Designing a minibinder for a ribonuclease P protein

The target is the ribonuclease P protein component from Candidatus Saccharibacteria.

Target sequence: MLERRFRFHGQGGLRWLYRKGRSVSNQHMSLKYSRNASRVHSRFTVVVTKKVYKAAAKRNRIRRRVYEIVRRHWQQIEAPYDIALTVRDPLALVMPPEELSQAVLGLLASARLLKNQQVEGGLK

Starting binder: NELLDDFKDLLIALLSQFEDEEDEIEEEYKGGDKKEMERRKRRLRRMYRNQAVDFYLDFASETDDEEVKKLMLKEHLDVVKEIQ

Folding the sequences together gives this model.
């Protein structure tokens, strides 16, 4: 589970992120991100709506699954950014861990938020 | 309207953060002091309602379009009901 100090809740950072942040998406999720030079480390939030699942326990499980992926790769993620990842696909609840990781990391790579992007296995 | 769409997405993120924090409080107090858990949850709700007001006032100030402002108010009131 990603440490609480690397997660963010509310405050002016969320407003700025949603007004001015950049976006990338794939078929499962979307990512909003913005550089926050006033901080040393990045902050991450995982957004799961009631449209994905009505049951809060299922939404919380998706959040925990994604936060664990982010925790495992934290040292590879660029800083200092405010990052919000919105999960729109109900398959995120049950998707094999490898597939979910690839969806999350692929999106971070598309946003150029992974250090040393050549490790992604590009063909050039 | 792009401003209204950004506001809606912000409110969705706010609700998701509220739910995440509420779940953490419930896990922290599992089998523990229910009175203290409820005090923490009430404080959390107040914080998030205040944050929702700040977001509404800020986004509504970005436009003179009265129809957009009415739609923002509707979204704001729906979110406040969800937080309760």
């Amino acid at each position: 589970m990603l440490e609480r100090r690397f997660r963010f809740h509310g405050q002016g950072g969320l407003r700025w992120l949603y007004r001015k942040g950049r976006s990338v998406s794939n078929q499962h999720m979307s990512l909003k991100y913005s550089r926050n030079a006033s901080r040393v480390h990045s902050r991450f939030t995982v957004v799961v709506t009631k449209k994905v699942y009505k049951a809060a326990a299922k939404r919380n499980r998706i959040r925990r699954r994604v936060y664990e992926i982010v925790r495992r790769h934290w040292q590879q993620i660029e800083a200092p950014y405010d990052i919000a990842l919105t999960v729109r696909d109900p398959l995120a609840l049950v998707m094999p861990p490898e597939e979910l990781s690839q969806a999350v990391l692929g999106l971070l790579a598309s946003a150029r938020l992974l250090k040393n992007q050549q490790v992604e296995g590009g063909l050039k | 309207n792009e401003l209204l769409d950004d506001f809606k997405d912000l409110l969705i993120a706010l609700l998701s953060q509220f739910e995440d924090e509420e779940d953490e409080i419930e896990e922290e107090y599992k089998g523990g002091d229910k009175k203290e858990m409820e005090r923490r949850k009430r404080r959390l709700r107040r914080m998030y309602r205040n944050q929702a007001v700040d977001f509404y006032l800020d986004f509504a100030s970005e436009t003179d379009d009265e129809e957009v402002k009415k739609l923002m108010l509707k979204e704001h009131l729906d979110v406040v009901k969800e937080i309760q």

The structures and outcomes here are all model predictions, untested by experiment.

What happens if the starting binder, our template, has Ala13 swapped to Phe, Glu19 to Trp and Asp58 to Tyr? The modelled interaction gets much weaker. Phe13 reaches further, to the target's Thr45 and Val47, but Trp19 gives up salt bridges to the target's Arg59 and Arg63, and Tyr58 gives up one to Arg15. The added ring contacts probably cannot repay the lost charge pairing.

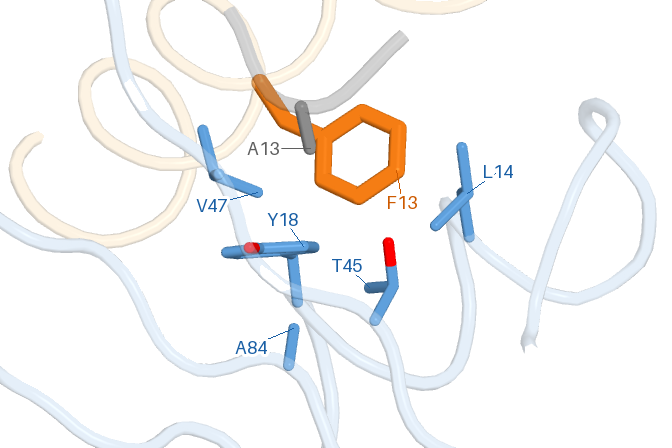
Ala13 to Phe near the target's Leu14, Tyr18, Thr45 and Val47, with the old side chain gray, the new one orange and target residues blue. Only one of the repeated predictions is pictured each time, with dashes for its possible hydrogen bonds; the discussion ignores those that don't recur across predictions.

How does the template respond to Ile12 to Gln, Leu14 to Lys and Phe59 to Ile? This design comes out behind in the prediction. Gln12 adds a hydrogen bond to the backbone of the target's Lys50, but Ile59 loses the old ring's contact with the target's Arg19. Lys14, against the target's own Leu14, also brings positive charge to an already basic surface, which may hurt.

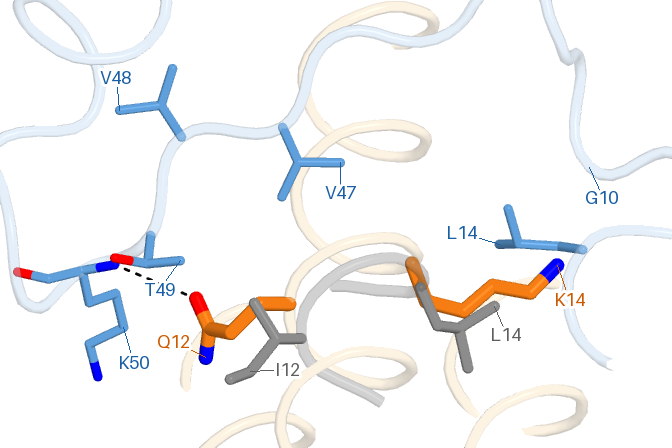
Ile12 to Gln and Leu14 to Lys, with the target's Leu14, Thr49 and Lys50.

What about Leu10 to His, Asp23 to Asn and Glu82 to Ile? The prediction puts it far behind. His10 keeps the leucine's neighbours and adds hydrogen bonds to the target's backbone. The likelier cost is the removal of acids: Asn23 loses the salt bridge to the target's Arg64 and the hydrogen bond to Asn60, while Ile82 cannot pair with Lys50.

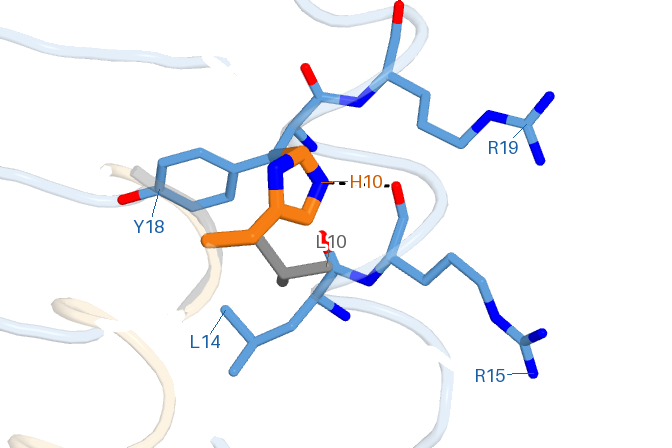
Leu10 to His beside the target's Leu14, Arg15 and Tyr18.

Where do Ile12 to Val, Leu14 to Phe and Glu19 to Asp lead? They give a weaker modelled interaction. Phe14 meets the target's Gln11, but Val12 only grazes its Thr49. Asp19 pairs with the target's Arg59 and no longer with Arg63, suggesting that length matters here as well as charge.

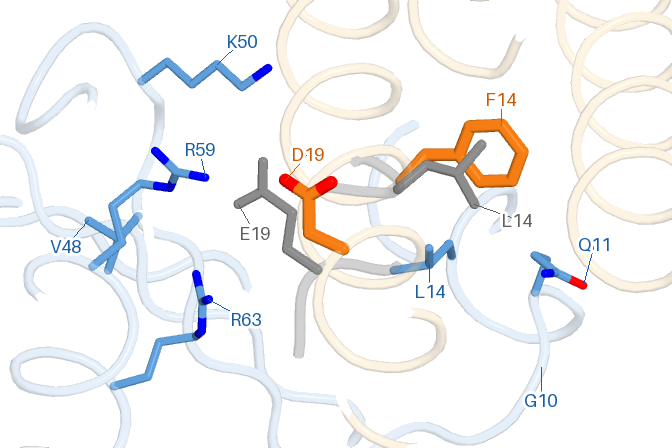
Glu19 to Asp and Leu14 to Phe, with the target's Gln11, Arg59 and Arg63.

How does a design with Ala13 to Ser, Glu19 to Ala and Gln51 to Asp fare? It falls well behind in the prediction. Ser13 still lies against the target's Leu14 and Tyr18, and Asp51 against its Gln11. The clearest change is at Ala19, which has no charge to offer the target's Arg59 and Arg63.

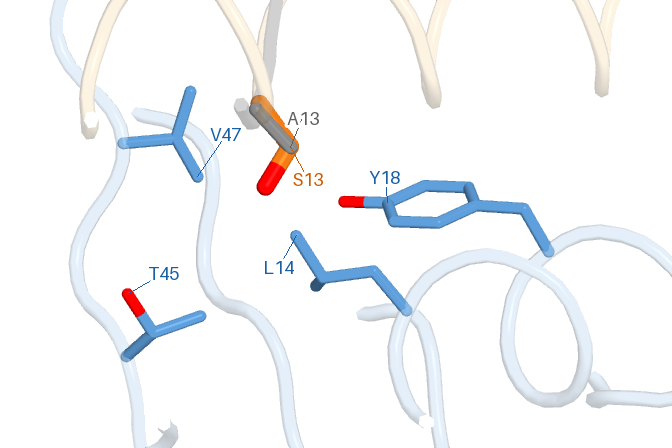
Ala13 to Ser beside the target's Leu14 and Tyr18.

What do Asp6 to Glu, Glu24 to Lys and Glu62 to Arg do together? The modelled interaction weakens sharply. Glu6 gains a hydrogen bond to the backbone of the target's Arg19, but the other swaps turn salt bridges into likely repulsion. Lys24 puts a positive charge near the target's Arg7, and Arg62 does the same near Arg19.

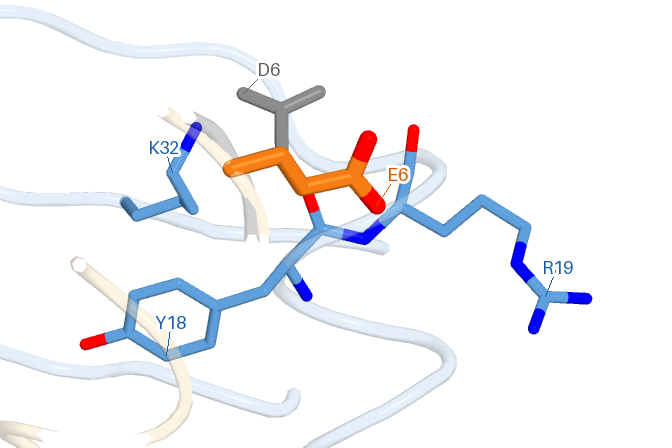
Asp6 to Glu with the target's Tyr18, Arg19 and Lys32.

What if Glu19 goes to Tyr and Phe55 to Tyr? The result is far behind the template in the prediction. Tyr19 merely brushes the target arginines that glutamate paired with. Tyr55 stays against the target's Arg15 but leaves its Leu14, and the binder's Ser16 loses a hydrogen bond to the backbone of the target's Val48.

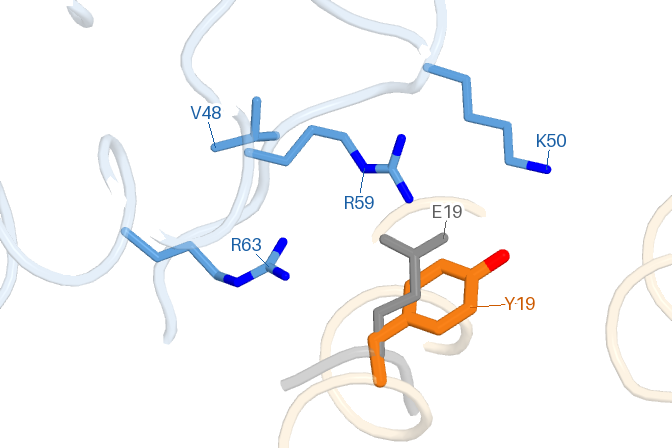
Glu19 to Tyr near the target's Lys50, Arg59 and Arg63.

How do Leu10 to Phe, Ser16 to Asn and Glu24 to Gly play out? The modelled interaction is much weaker. Phe10 touches the same residues as leucine. Asn16 retains hydrogen bonds to the target's Val46 backbone and Arg63, though not to Val48. Gly24 forfeits the salt bridges to the target's Arg4 and Arg7, plausibly the larger loss.

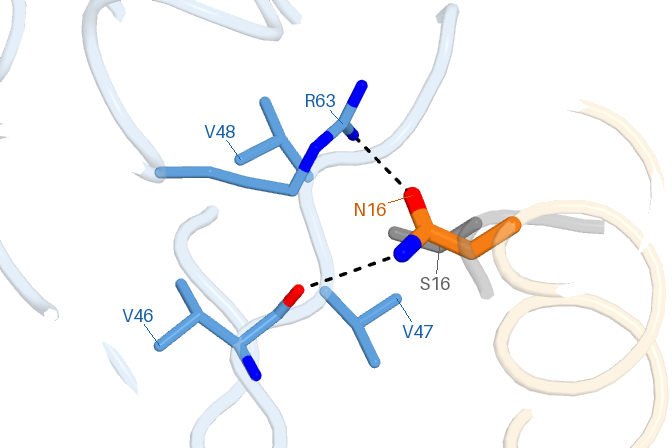
Ser16 to Asn with the target's Val46, Val47, Val48 and Arg63.

What comes of Ser16 to Pro and Glu24 to Asp? This design trails badly in the prediction. The binder cannot be placed reliably, so there are no contacts to interpret. Proline tends to disrupt helices and lacks serine's hydroxyl, which makes it a reasonable suspect.

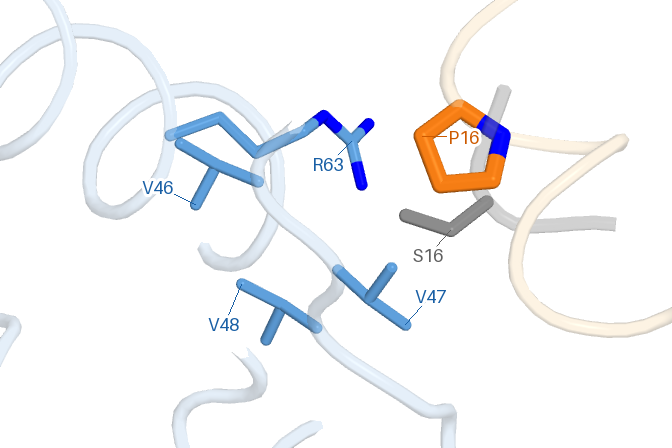
Ser16 to Pro near the target's Val46, Val48 and Arg63.

And Ser16 to Ala, Glu21 to Leu and Glu24 to Trp? The modelled interaction gets weaker. Ala16 still touches the target's Val47 but makes none of serine's hydrogen bonds. Leu21 rests on the target's His9 and Trp24 on its Arg4 and Arg7, with the salt bridges gone. Simple contact seems a poor substitute for these polar links.

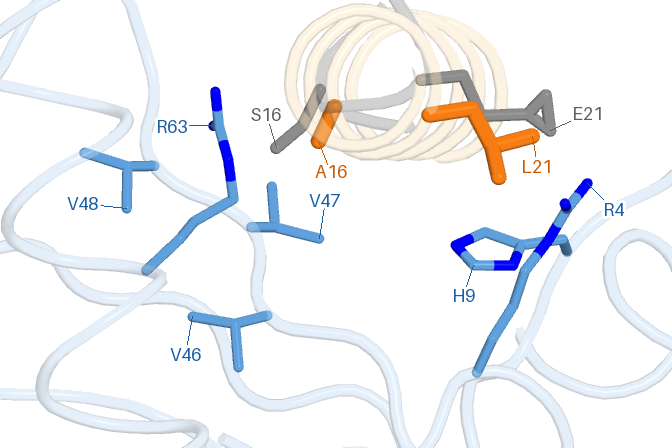
Ser16 to Ala and Glu21 to Leu, with the target's Arg4, His9, Val47 and Arg63.

What is the effect of Ala13 to Tyr, Ser16 to Trp and Asp23 to Phe? Predicted binding becomes far weaker. No dependable arrangement of the complex emerges, leaving the cause uncertain. Large rings replacing small side chains along the first helix may keep it from settling against the target.

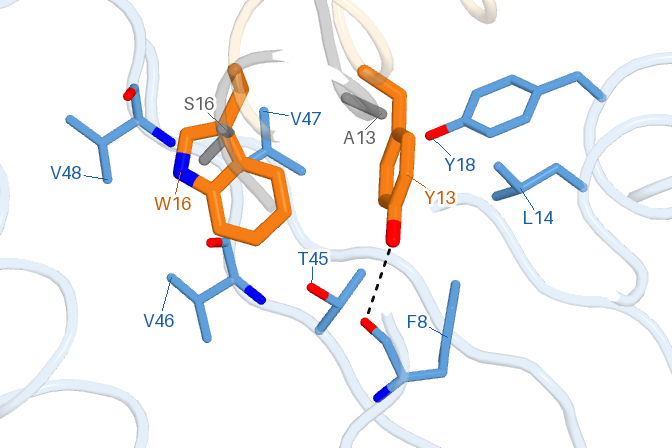
Ser16 to Trp and Ala13 to Tyr, with the target's Leu14, Tyr18, Val46 and Val47.

How about Glu19 to Leu, Glu62 to Gln and Glu82 to Lys? The design comes out behind in the prediction. Leu19 and Lys82 make no lasting contact, and Gln62 touches the target's Arg19 without a salt bridge. Each swap removes an acid that had a basic partner, which probably explains the decline.

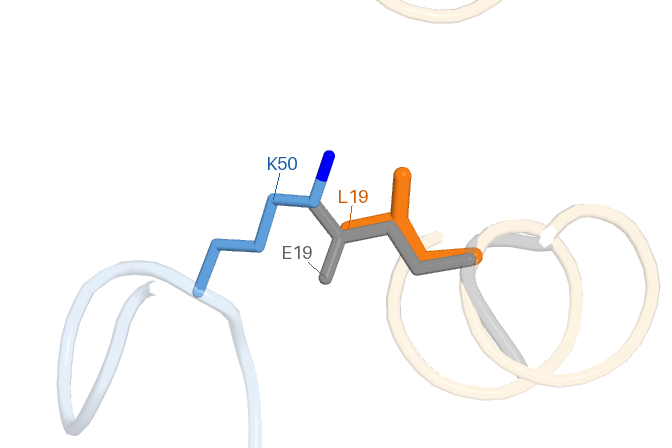
Glu19 to Leu near the target's Lys50, with the old binder laid onto the new pose.

What follows from Asp6 to Glu, Ser16 to Asp and Glu24 to Val? A large drop in the modelled interaction. Glu6 hardly engages the target. Asp16 forms a salt bridge with the target's Arg63 but loses the hydrogen bonds to the Val46 and Val48 backbone, likely because a charged carboxylate cannot donate any. Val24 loses the pairing with the target's Arg4 and Arg7.

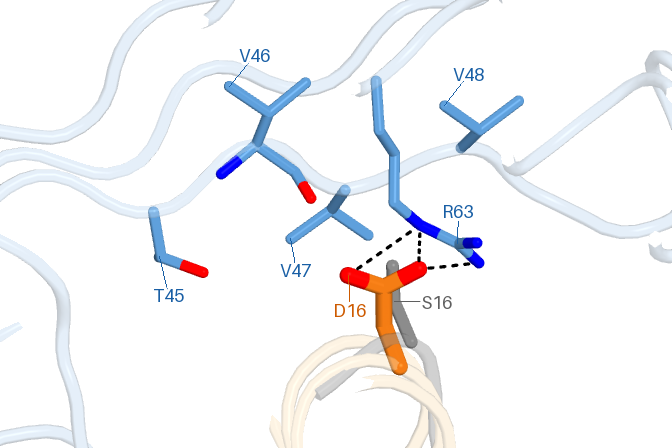
Ser16 to Asp with the target's Val46, Val47, Val48 and Arg63.

Where do Leu14 to Ala, Gln17 to Arg and Glu19 to Ala leave things? Far behind, according to the prediction. Ala14 falls out of contact. Arg17 keeps a hydrogen bond to the backbone of the target's Gly10 but drops those to Phe8 and Thr45, and Ala19 again sacrifices its salt bridges.

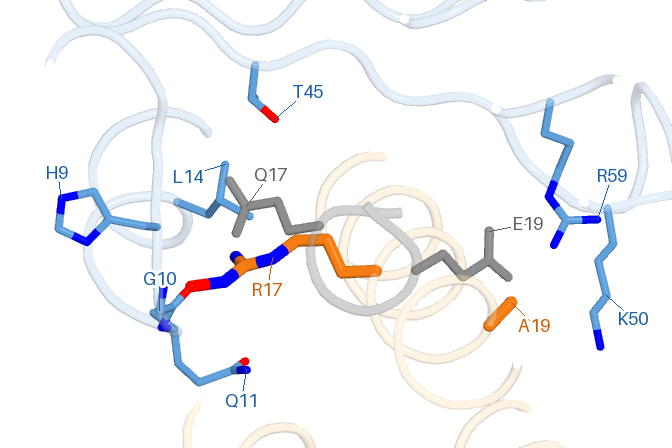
Gln17 to Arg and Glu19 to Ala, with the target's Gly10, Thr45, Lys50 and Arg59.

What happens with Leu10 to Trp and Ser16 to Met? The modelled interaction gets much weaker. The binder's position is too uncertain for contacts to explain why, though methionine cannot reproduce serine's hydrogen bonding.

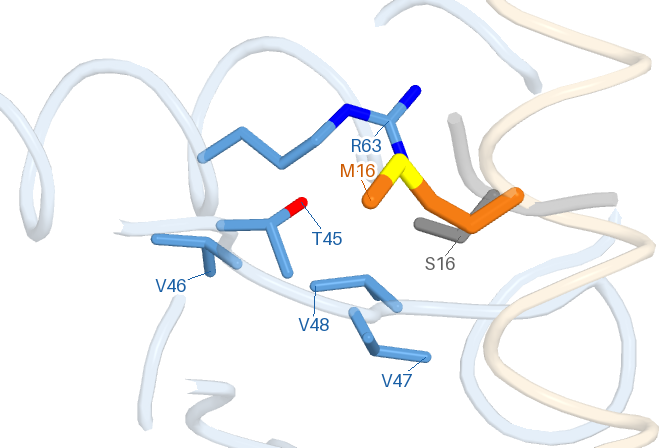
Ser16 to Met near the target's Val46, Val48 and Arg63.

How do Leu10 to Phe, Ser16 to Asn and Asp20 to Met fare? This design comes out ahead in the prediction and becomes the template. Phe10 lies against the target's Leu14, Arg15 and Tyr18, while Asn16 hydrogen bonds to Arg63 and the backbone of Val46 and Val48. Met20 gives up a salt bridge to the target's Arg7 but stays against Arg63. Phe10 and Asn16 did poorly alongside Gly24, so the difference lies in keeping Glu24, adding Met20, or both.

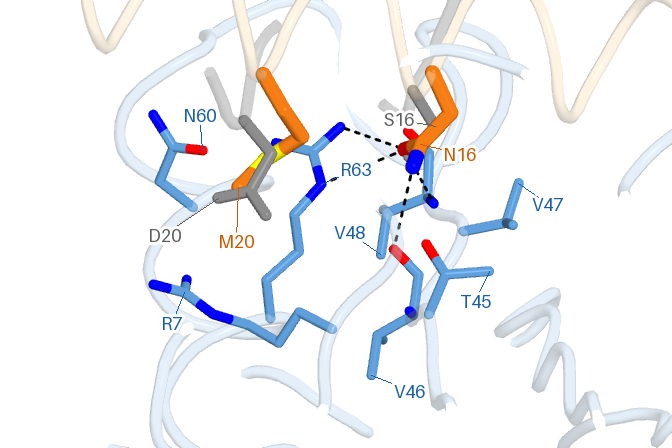
Ser16 to Asn and Asp20 to Met, with the target's Arg7, Val46, Val48 and Arg63.

What do Phe10 to Trp and Phe59 to Trp do to this template? The modelled interaction gets stronger, and both swaps carry forward. Trp10 keeps its neighbours and adds a hydrogen bond to the target's Gln11, which phenylalanine cannot make. Trp59 covers the target's Arg15 and Arg19 as before, while the binder's Asn16 loses its bond to the target's Val46. Either tryptophan could supply the gain, and Trp10's earlier poor showing now looks more attributable to Met16.

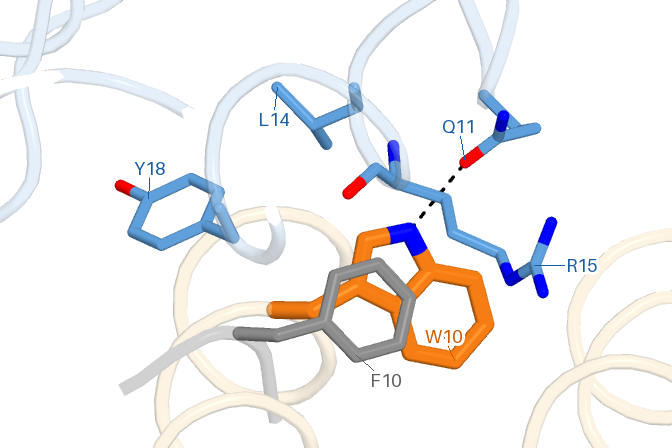
Phe10 to Trp with the target's Gln11, Leu14, Arg15 and Tyr18.

What about Leu14 to Asn and Phe55 to His? The prediction places this design behind the template. Asn14 hydrogen bonds to the target's Gln11 but leaves the target's Leu14. His55 only skims Gln11, and the binder's Trp10 loses hold of it. This patch may prefer nonpolar neighbours.

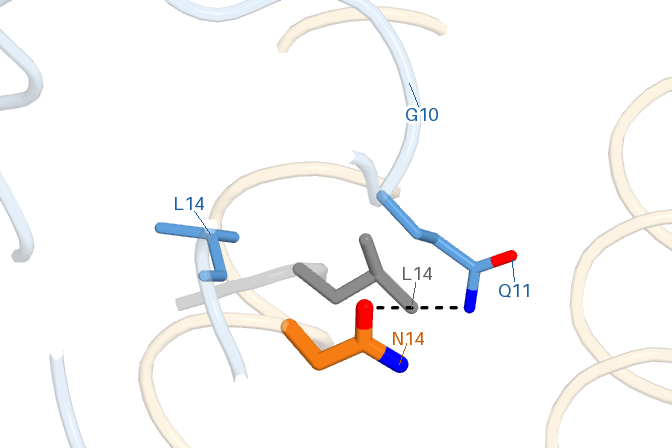
Leu14 to Asn with the target's Gly10, Gln11 and Leu14.

And what if Gln17 goes to Glu and Tyr48 to Phe? The modelled interaction weakens. Both old side chains hydrogen bond to the backbone of the target's Gly10, and neither replacement does. Glu17 lacks the amide and Phe48 the hydroxyl, so these groups probably matter despite the similar shapes.

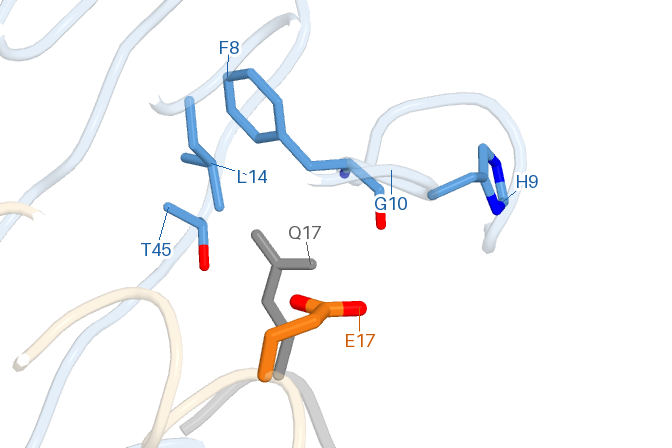
Gln17 to Glu near the target's Phe8, Gly10 and Thr45.

The best design in the prediction therefore differs from the start by Leu10 to Trp, Ser16 to Asn, Asp20 to Met and Phe59 to Trp.

Final binder: NELLDDFKDWLIALLNQFEMEEDEIEEEYKGGDKKEMERRKRRLRRMYRNQAVDFYLDWASETDDEEVKKLMLKEHLDVVKEIQ

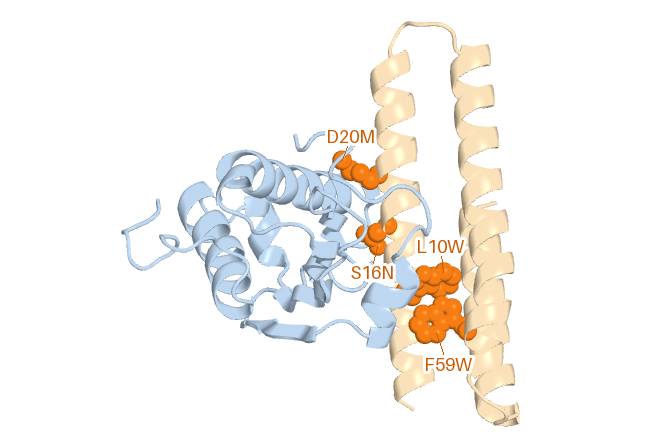
The whole final complex, with the target pale blue, the binder pale orange and side chains that differ from the start as orange spheres.

What does this target want? The predictions favor acids facing its basic residues: binder Glu19 for the target's Arg59 and Arg63, Glu24 for Arg4 and Arg7, Asp23 for Arg64, Glu62 for Arg15 and Arg19, and Glu82 for Lys50. Every design altering one of these fell behind, though always alongside other swaps. Asp20 is an acid that can be spared.

They also favor compact, neutral hydrogen bonders near the target's backbone, with Asn or Ser at binder position 16, Gln at 17 and Tyr at 48. Large rings suit binder positions 10 and 59, against the target's helix from Leu14 to Arg19, with Ala13, Leu14 and Phe55 retained nearby. The predictions argue against positive charges facing the target's arginines, shortening or neutralizing binder Glu19 and Glu24, and putting proline, an acid or a bulky nonpolar side chain at position 16.